# A nanobody against a rhodanese domain-containing protein

The starting design was a 121-residue nanobody set against a largely helical face of its target, a rhodanese domain-containing protein from Bdellovibrionota.

Target: MEIVPSKVAGWIEQNKEFNFLDVRRDDEREKSTLGGFHIPLHELEARYQELPRDKKPLIIYCHHGVRSLYATQFLKYHGYDALSLAGGIDLWSQEIDPSIPRY

Starting nanobody: EVQLVESGGGLVQPGGSLRLSCAASGSISGFDIQAWYRQAPGKGRELVAGIFKLGSAFYADSVKGRFTISRDNAKNTLYLQMNSLRPEDTAVYYCAFINIEETEDTLTDYWGQGTLVTVSS

The predicted pose of the binder on its target:
Amino acid sequence: MEIVPSKVAGWIEQNKEFNFLDVRRDDEREKSTLGGFHIPLHELEARYQELPRDKKPLIIYCHHGVRSLYATQFLKYHGYDALSLAGGIDLWSQEIDPSIPRY
Amino acid sequence: EVQLVESGGGLVQPGGSLRLSCAASGSISGFDIQAWYRQAPGKGRELVAGIFKLGSAFYADSVKGRFTISRDNAKNTLYLQMNSLRPEDTAVYYCAFINIEETEDTLTDYWGQGTLVTVSS
């Protein structure tokens, strides 16, 4: 239920359609972002139905990949094609795009 | 600090049922997640089911439809009802109470000692 940054980067190069979901806090999103939908983990239980039912893969990320694992299990149970970005935005900054600020 | 004690494990035939309990030494309602994990011999620990703070439950694909997680906040107890048990469900089952650290994307977690479930004819 995890996906490594290099595979997601490959999807971007191939113009594969998918959605990102950021489950970090508002202040974290202001510091750094991969874009996509944003619902902090504490709000996900109340707000997950805001996410589209478009059958695209949903790649869930947080800072290091801990919060996103729990979000992924929750969303998979509710029928989303959910995967957690291994290592979060921090690993993405290190391995894929160094222009993404680390914090 | 909270202490957790699991009970209800045992030997059961395939197709049978067991109900696991996890008694906590203090209030369970303040944790972000209460969950059951399991670890089969020679395997890593895997998430089985969990409940978010507001009461939404979630399950691993391997147990969906067969297991039901529930809790009783007044008794500080978490439950796992396991139905239609299979040999691959054989494992030590652990309960865990988890707070997610907002600033470092880490966990503060508390674990029980585990209860053995054996599904065998």

Residues are numbered sequentially along each chain, without antibody-specific numbering. The nanobody's CDR2 loop hydrogen-bonded to target Glu45 and laid aromatic rings against target Leu41, Gln73, Phe74 and Tyr77. CDR3 covered target Tyr70 and reached toward target Arg25, His63, His64 and Arg67, with CDR1 and the framework adding contacts nearby. However plausible they appear, all structures and binding effects here were computed, not measured.

Each mutant was made from the working design, the best nanobody up to that point, and compared with it.

## CDR2 and the target helices

The first mutant combined F52W, F58Y and T103R. Phe52 had rested on target Leu41, Glu45 and Phe74, and Phe58 on target Gln73, Phe74 and Tyr77, while Thr103 in CDR3 grazed target Arg25. Against the starting design, the mutant was predicted to win on affinity, and it became the working design. Trp52 additionally reached target Leu44, while Tyr58 and Arg103 kept their predecessors' partners. Binder Lys53 gained a backbone hydrogen bond to target Glu45, though framework bonds to target Tyr70 and Lys76 disappeared. The larger indole may have filled the hydrophobic patch better, but no mutation was isolated.

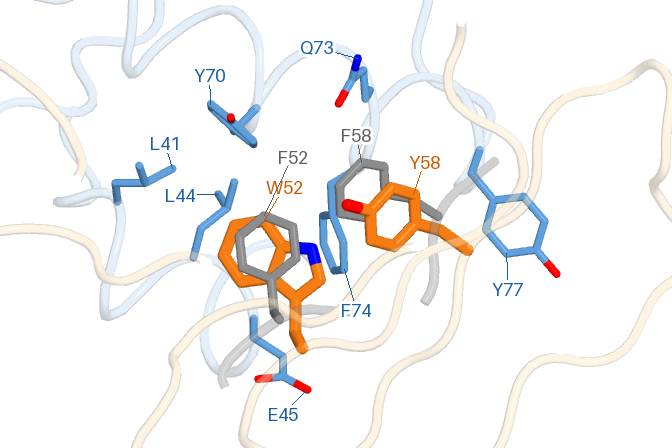
F52W and F58Y near target Leu41, Leu44, Glu45, Phe74 and Tyr77, with old side chains gray, new ones orange and target residues blue. In every panel, a dashed line is a polar contact in that particular model; some don't hold up in repeat predictions, and the text doesn't count them.

Y58G and Y59R replaced neighboring tyrosines that both lay against target Tyr77, with Tyr58 also covering target Gln73 and Phe74. On evaluation, this mutant was predicted to bind more weakly than the working design. Gly58 and Arg59 only brushed target Tyr77, and binder Lys64 lost contact with it, suggesting that this surface needed aromatic cover.

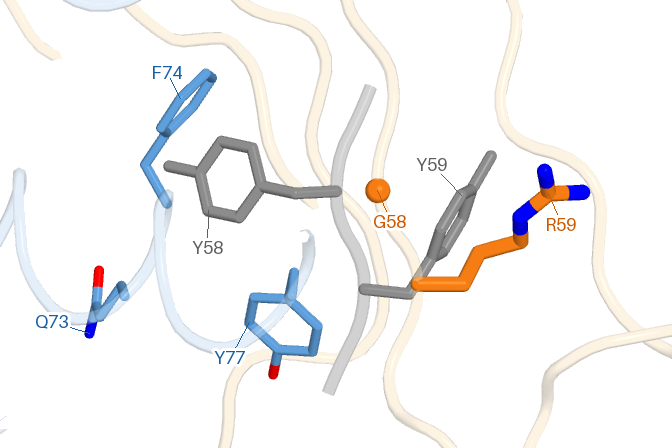
Y58G and Y59R beside target Gln73, Phe74 and Tyr77.

L54G removed a side chain that leaned on target Glu45, to which the Leu54 backbone was also hydrogen-bonded. The mutation was expected to leave the nanobody about equally potent at binding, and it was not kept. Gly54 preserved the backbone bond, although a few neighboring contacts lapsed. The leucine side chain apparently contributed little.

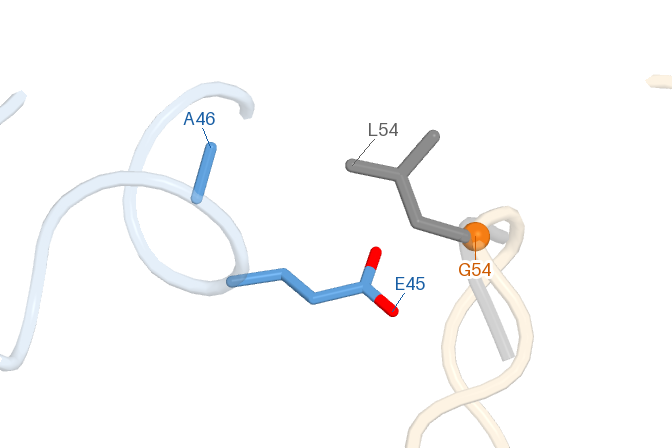
L54G beside target Glu45 and Ala46.

G55R, S56N and I100T came next. Gly55 and Ser56 had bonded to target Glu45 through their backbones, Ser56 also using its hydroxyl and touching target Phe74; Ile100 had contacted target Leu41. Against the working design, the mutant lost heavily on predicted affinity. No reliable complex emerged. Crowding the CDR2 turn or weakening the hydrophobic contact could each have been responsible.

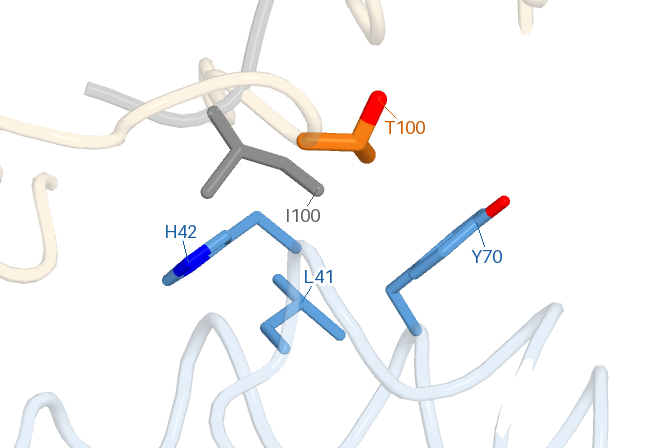
I100T near target Leu41, His42 and Tyr70.

L54E and Y58F altered the leucine beside target Glu45 and the ring over target Gln73, Phe74 and Tyr77. This mutant was computed to bind far more weakly than the working design, and its placement was uncertain. Since the starting design had accommodated Phe58, repulsion between the new glutamate and target Glu45 seemed the likelier cause.

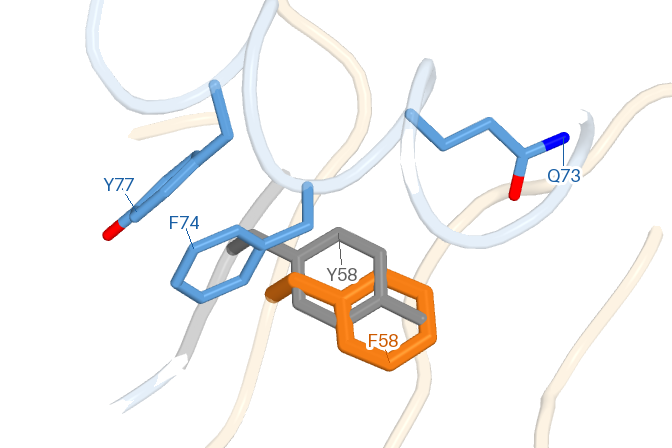
Y58F beside target Gln73, Phe74 and Tyr77.

## CDR3 and the surface around target Tyr70

T106S trimmed a residue with no lasting target contact. Predicted binding stayed about equally potent, and the working design stood. Ser106 also made no lasting contact, so the missing methyl group probably mattered little.

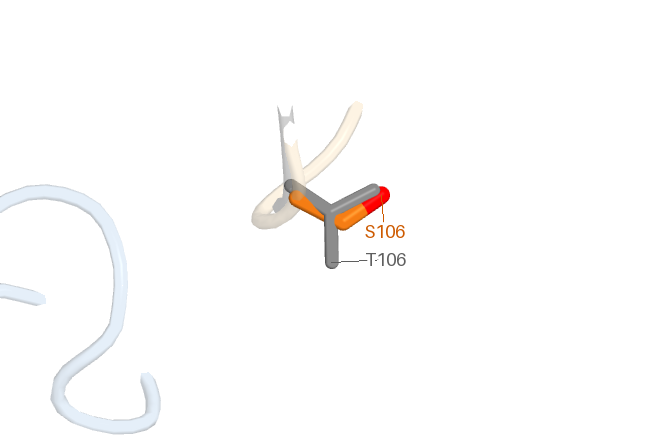
T106S, with no target residue near enough to draw.

S56I, I98Y and E101Y changed the serine bonded to target Glu45, an isoleucine resting on target Tyr70 and a glutamate skimming target Arg25. Against the working design, the mutant was predicted to lose badly on affinity. It found no dependable binding position. Isoleucine cannot replace serine's side-chain hydrogen bond, and Tyr98 may have been too bulky, but the effects could not be separated.

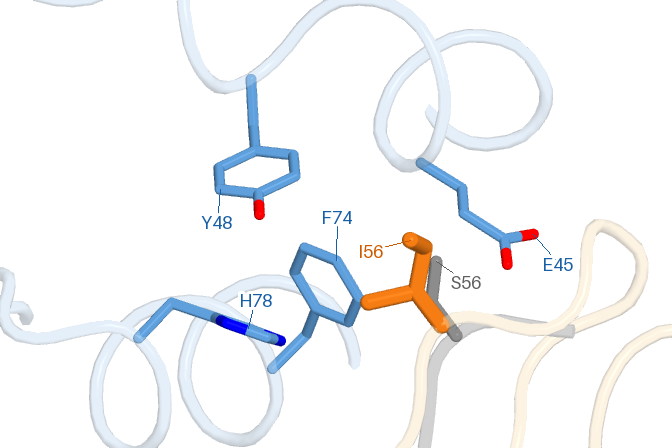
S56I near target Glu45, Tyr48, Phe74 and His78.

L54I and I98L reshaped side chains touching target Glu45 and Tyr70, respectively. They came with D105Q, at an aspartate that hydrogen-bonded to target His63 and His64 and formed a salt bridge with target Arg67, despite lying near target Glu28. Modelled binding was far weaker than the working design's, with no trustworthy arrangement of the chains. Losing the charge may have loosened CDR3, although altered branching at the other positions could also have mattered.

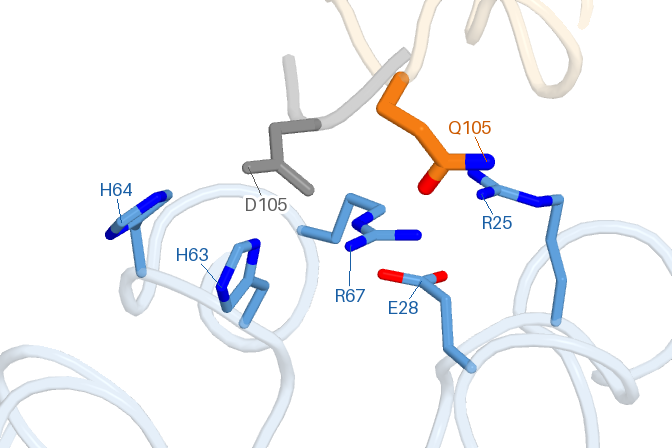
D105Q, overlaid on the earlier design's pose, among target Arg25, Glu28, His63, His64 and Arg67.

Y58R and L107Q put polar side chains in place of the ring over target Gln73, Phe74 and Tyr77 and a leucine on target Tyr70. The pair was expected to render the nanobody far less potent at binding. The complex could not be modelled with confidence, plausibly because both aromatic patches had lost well-fitting partners.

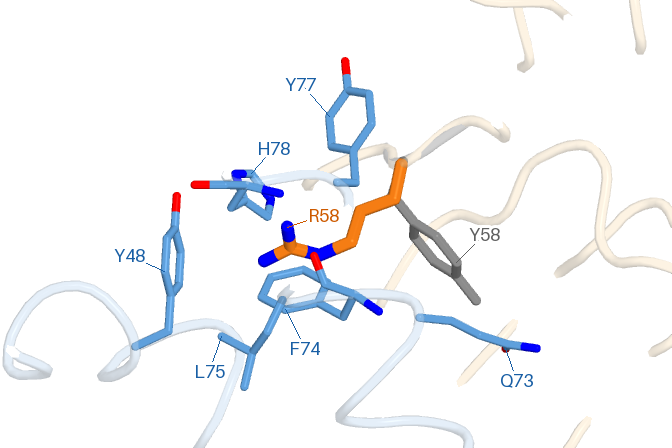
Y58R, overlaid on the earlier design's pose, near target Gln73, Phe74 and Tyr77.

E104R and D109E followed. Glu104 had made a backbone hydrogen bond to target Arg25, while Asp109 had no persistent partner. This mutant won on predicted affinity and became the working design. Arg104 kept the backbone bond, and Glu109 hydrogen-bonded to target Tyr70. Binder Ile100 gained contact with target His42, while binder Asp105 lost its salt bridge. Glutamate's extra methylene probably supplied the reach to the tyrosine, though either mutation could have produced the gain.

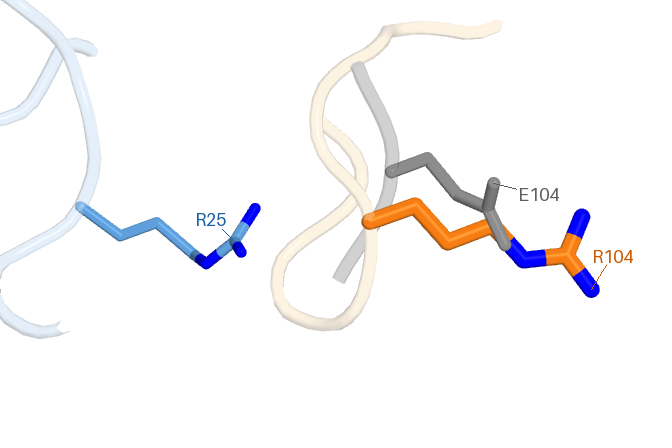
E104R beside target Arg25.

## The two loops and their rim

W52H, E102Y and T106D were combined. Trp52 had covered target Leu41, Leu44, Glu45 and Phe74; Glu102 had hydrogen-bonded to target His42 and, through its backbone, Arg25; Thr106 had grazed target Arg67. The mutant was predicted to bind far more weakly than the working design and had no convincing pose. A smaller, more polar histidine probably suited the hydrophobic patch poorly, but the CDR3 mutations may have contributed.

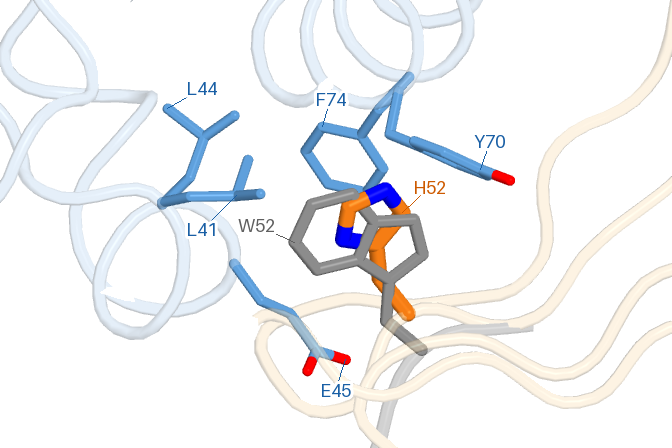
W52H, overlaid on the earlier design's pose, near target Leu41, Leu44, Glu45, Tyr70 and Phe74.

K53R, L54F and R103F changed two residues whose backbones bonded to target Glu45 and one that brushed target Arg25. Expected binding potency was about unchanged, and the mutations were set aside. The new residues reproduced the old contacts, consistent with backbone bonds being fairly indifferent to these side chains.

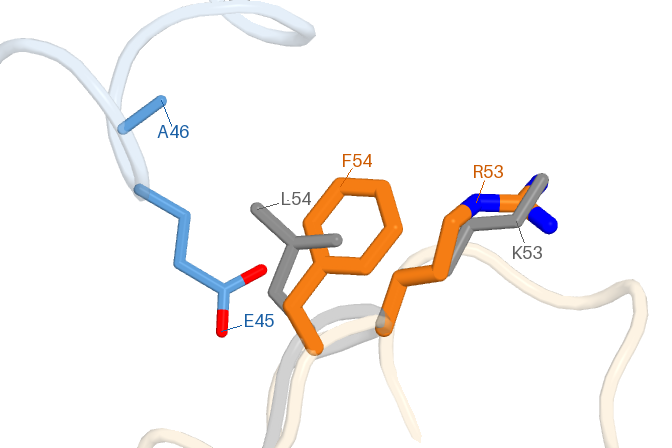
L54F and K53R beside target Glu45 and Ala46.

S56G and R104M changed the serine against target Glu45 and Phe74 and the arginine whose backbone bonded to target Arg25. Against the working design, the mutant lost by a wide margin on predicted affinity. Gly56 retained only its backbone bond, Met104 scarcely met target Arg25, and binder Asp105 lost a backbone bond to target Arg67. Both loops appeared less well anchored.

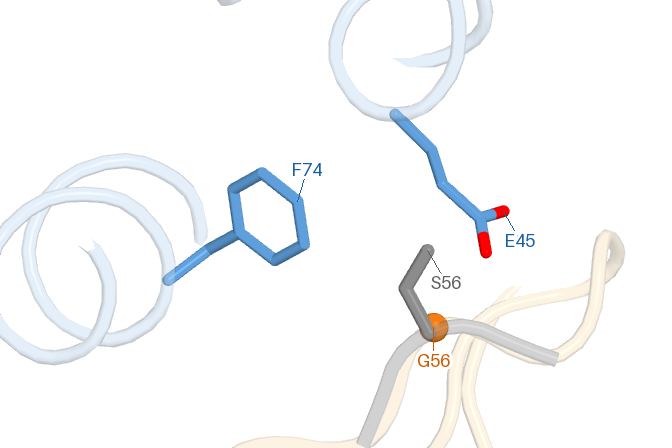
S56G beside target Glu45 and Phe74.

L54G was tried again, removing the leucine against target Glu45 from the newer working design. The mutant was computed to bind about as strongly and was not adopted. The backbone bond at position 54 again survived while neighboring contacts slipped, supporting a mainly backbone role.

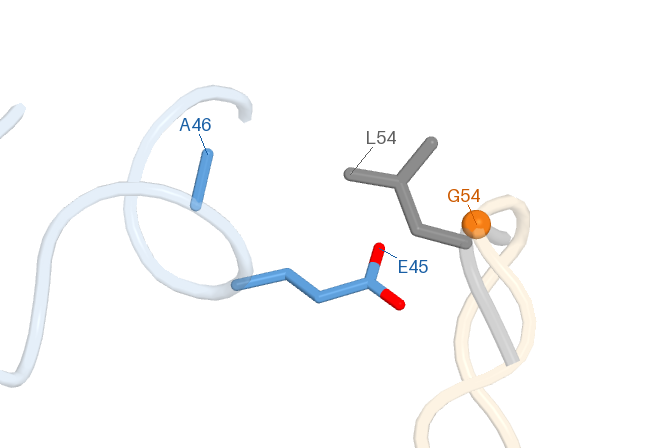
L54G near target Glu45 and Ala46.

K53R and T106S affected the lysine bonded through its backbone to target Glu45 and the threonine skimming target Arg67. They were expected to leave binding about equally potent, so the working design remained. Both contacts persisted, as might be expected of conservative exchanges at the rim.

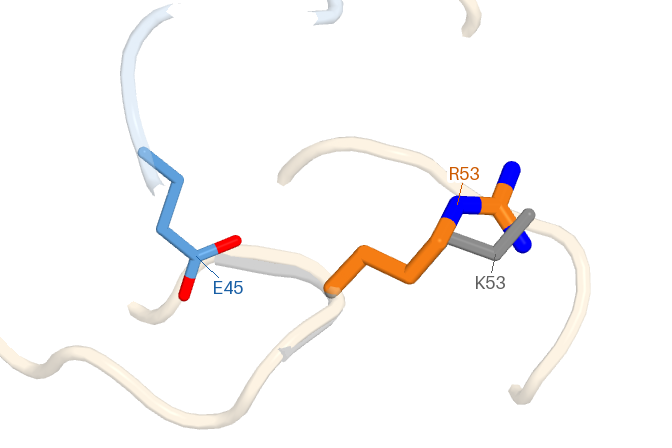
K53R beside target Glu45.

A57I enlarged an alanine that grazed target Tyr77 and His78, while D105N neutralized the aspartate bonded to target His63 and Arg67. Against the working design, the mutant was predicted to lose on affinity. Ile57 made a backbone bond to target Tyr77, but binder Tyr59 and Lys64 lost that ring. Asn105 touched target Arg25 and bonded to target Arg67, leaving target His63. The new contacts apparently did not repay the losses.

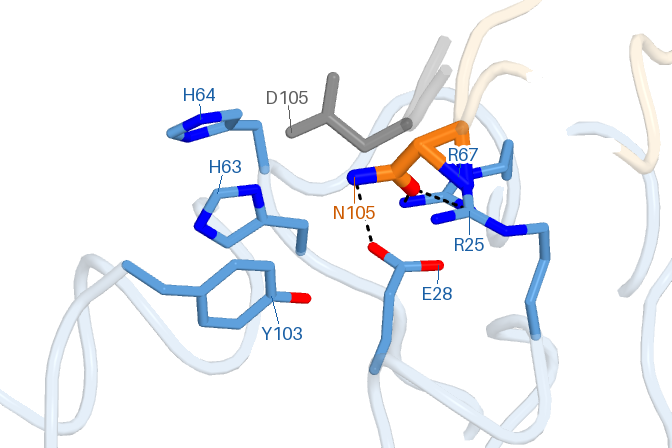
D105N among target Arg25, Glu28, His63, His64 and Arg67.

W52F, Y58F and E109D restored starting residues at the rings on either side of target Phe74 and at the glutamate bonded to target Tyr70. Predicted binding was far weaker than the working design's. Phe52 no longer reached target Leu44, Phe58 exchanged target Tyr77 for Tyr70, and Asp109 lost its bond, although binder Tyr37 regained one to target Tyr70. The larger residues evidently mattered as a group, with their individual shares unknown.

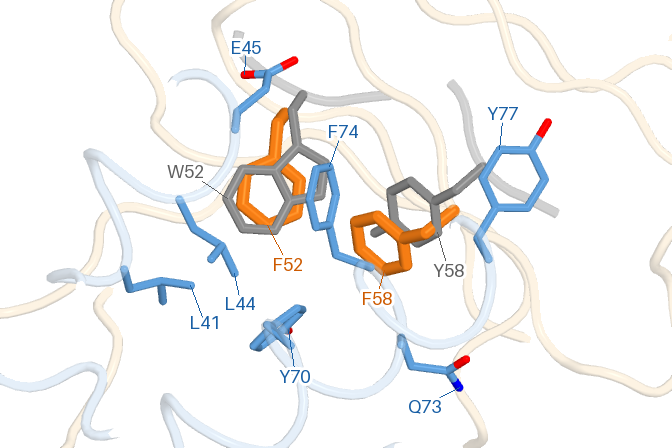
W52F and Y58F near target Leu41, Leu44, Tyr70, Phe74 and Tyr77.

N99K placed a positive charge at a CDR3 position with no stable target contact. It was predicted to render the nanobody more potent at binding, and this mutant became the working design. Lys99 made no stable contact either, so the contacts did not explain the gain.

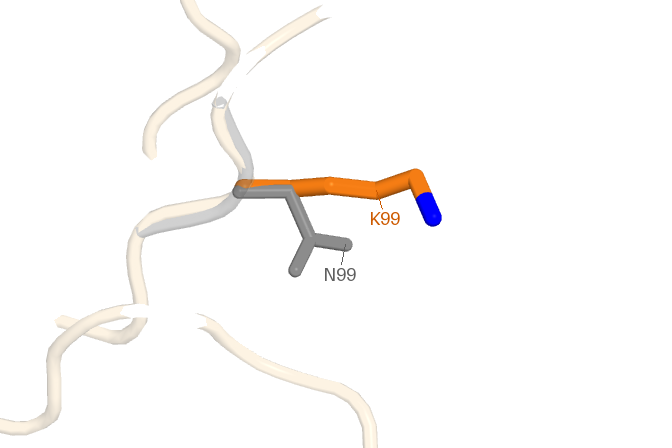
N99K, with no target residue close enough to show.

S56N, I98T and L107M altered the serine against target Glu45 and Phe74, the isoleucine on target Tyr70, and the leucine spanning target Val66, Arg67 and Tyr70. Against the working design, the mutant lost heavily on predicted affinity. Asn56 and Thr98 kept the same partners, while Met107 traded target Val66 for Leu41. These modest shifts hardly accounted for the loss, although the more polar threonine may have covered the tyrosine less well.

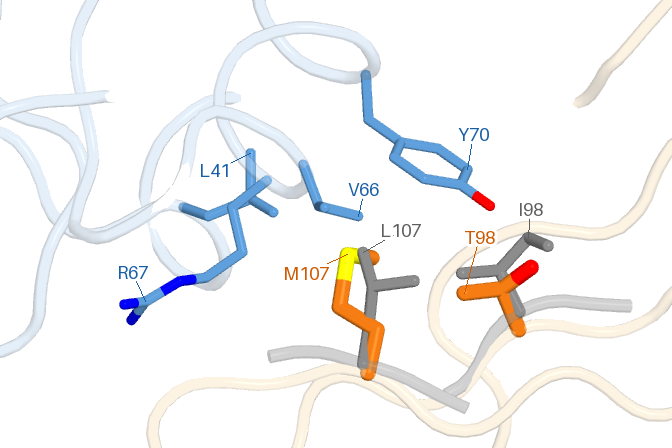
L107M and I98T near target Leu41, Val66, Arg67 and Tyr70.

## The interface as a whole

The best design carried F52W, F58Y, N99K, T103R, E104R and D109E. It had a confidently modelled interface and was predicted to bind far better than the starting nanobody.

Final nanobody: EVQLVESGGGLVQPGGSLRLSCAASGSISGFDIQAWYRQAPGKGRELVAGIWKLGSAYYADSVKGRFTISRDNAKNTLYLQMNSLRPEDTAVYYCAFIKIEERRDTLTEYWGQGTLVTVSS

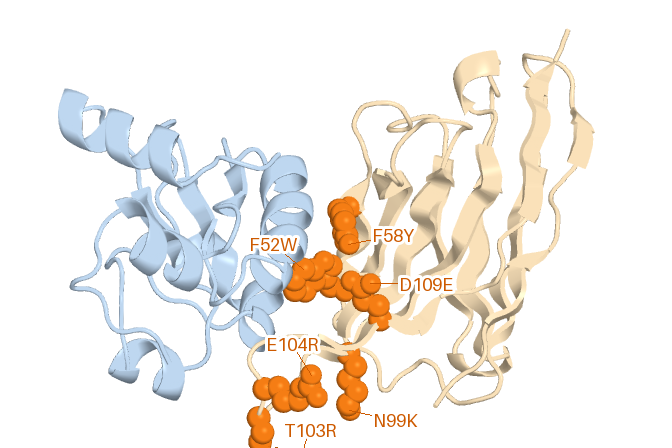
The final complex, with the target pale blue, the binder pale orange and side chains that differ from the start as orange spheres.

The predictions favored large aromatics in CDR2: Trp52 over target Leu41, Leu44 and Phe74, and Tyr58 and Tyr59 against target Tyr77. Target Glu45 was best met by the backbone of binder residues 53 to 56, with Gly55 and the small hydroxyl side chain of Ser56 retained. In CDR3, they favored aliphatic Ile98 and Leu107 on target Tyr70, Glu109 long enough to bond to it, Ile100 against target Leu41, and Asp105 by target His63 and Arg67. Lys99 helped for no evident structural reason.

Binder positions 53, 54, 103 and 106 tolerated some variation. Although the evidence came from combined mutations, the predictions argued against shrinking the aromatics, making the aliphatic contacts polar, replacing Ser56 or Asp105, or placing an acid beside target Glu45.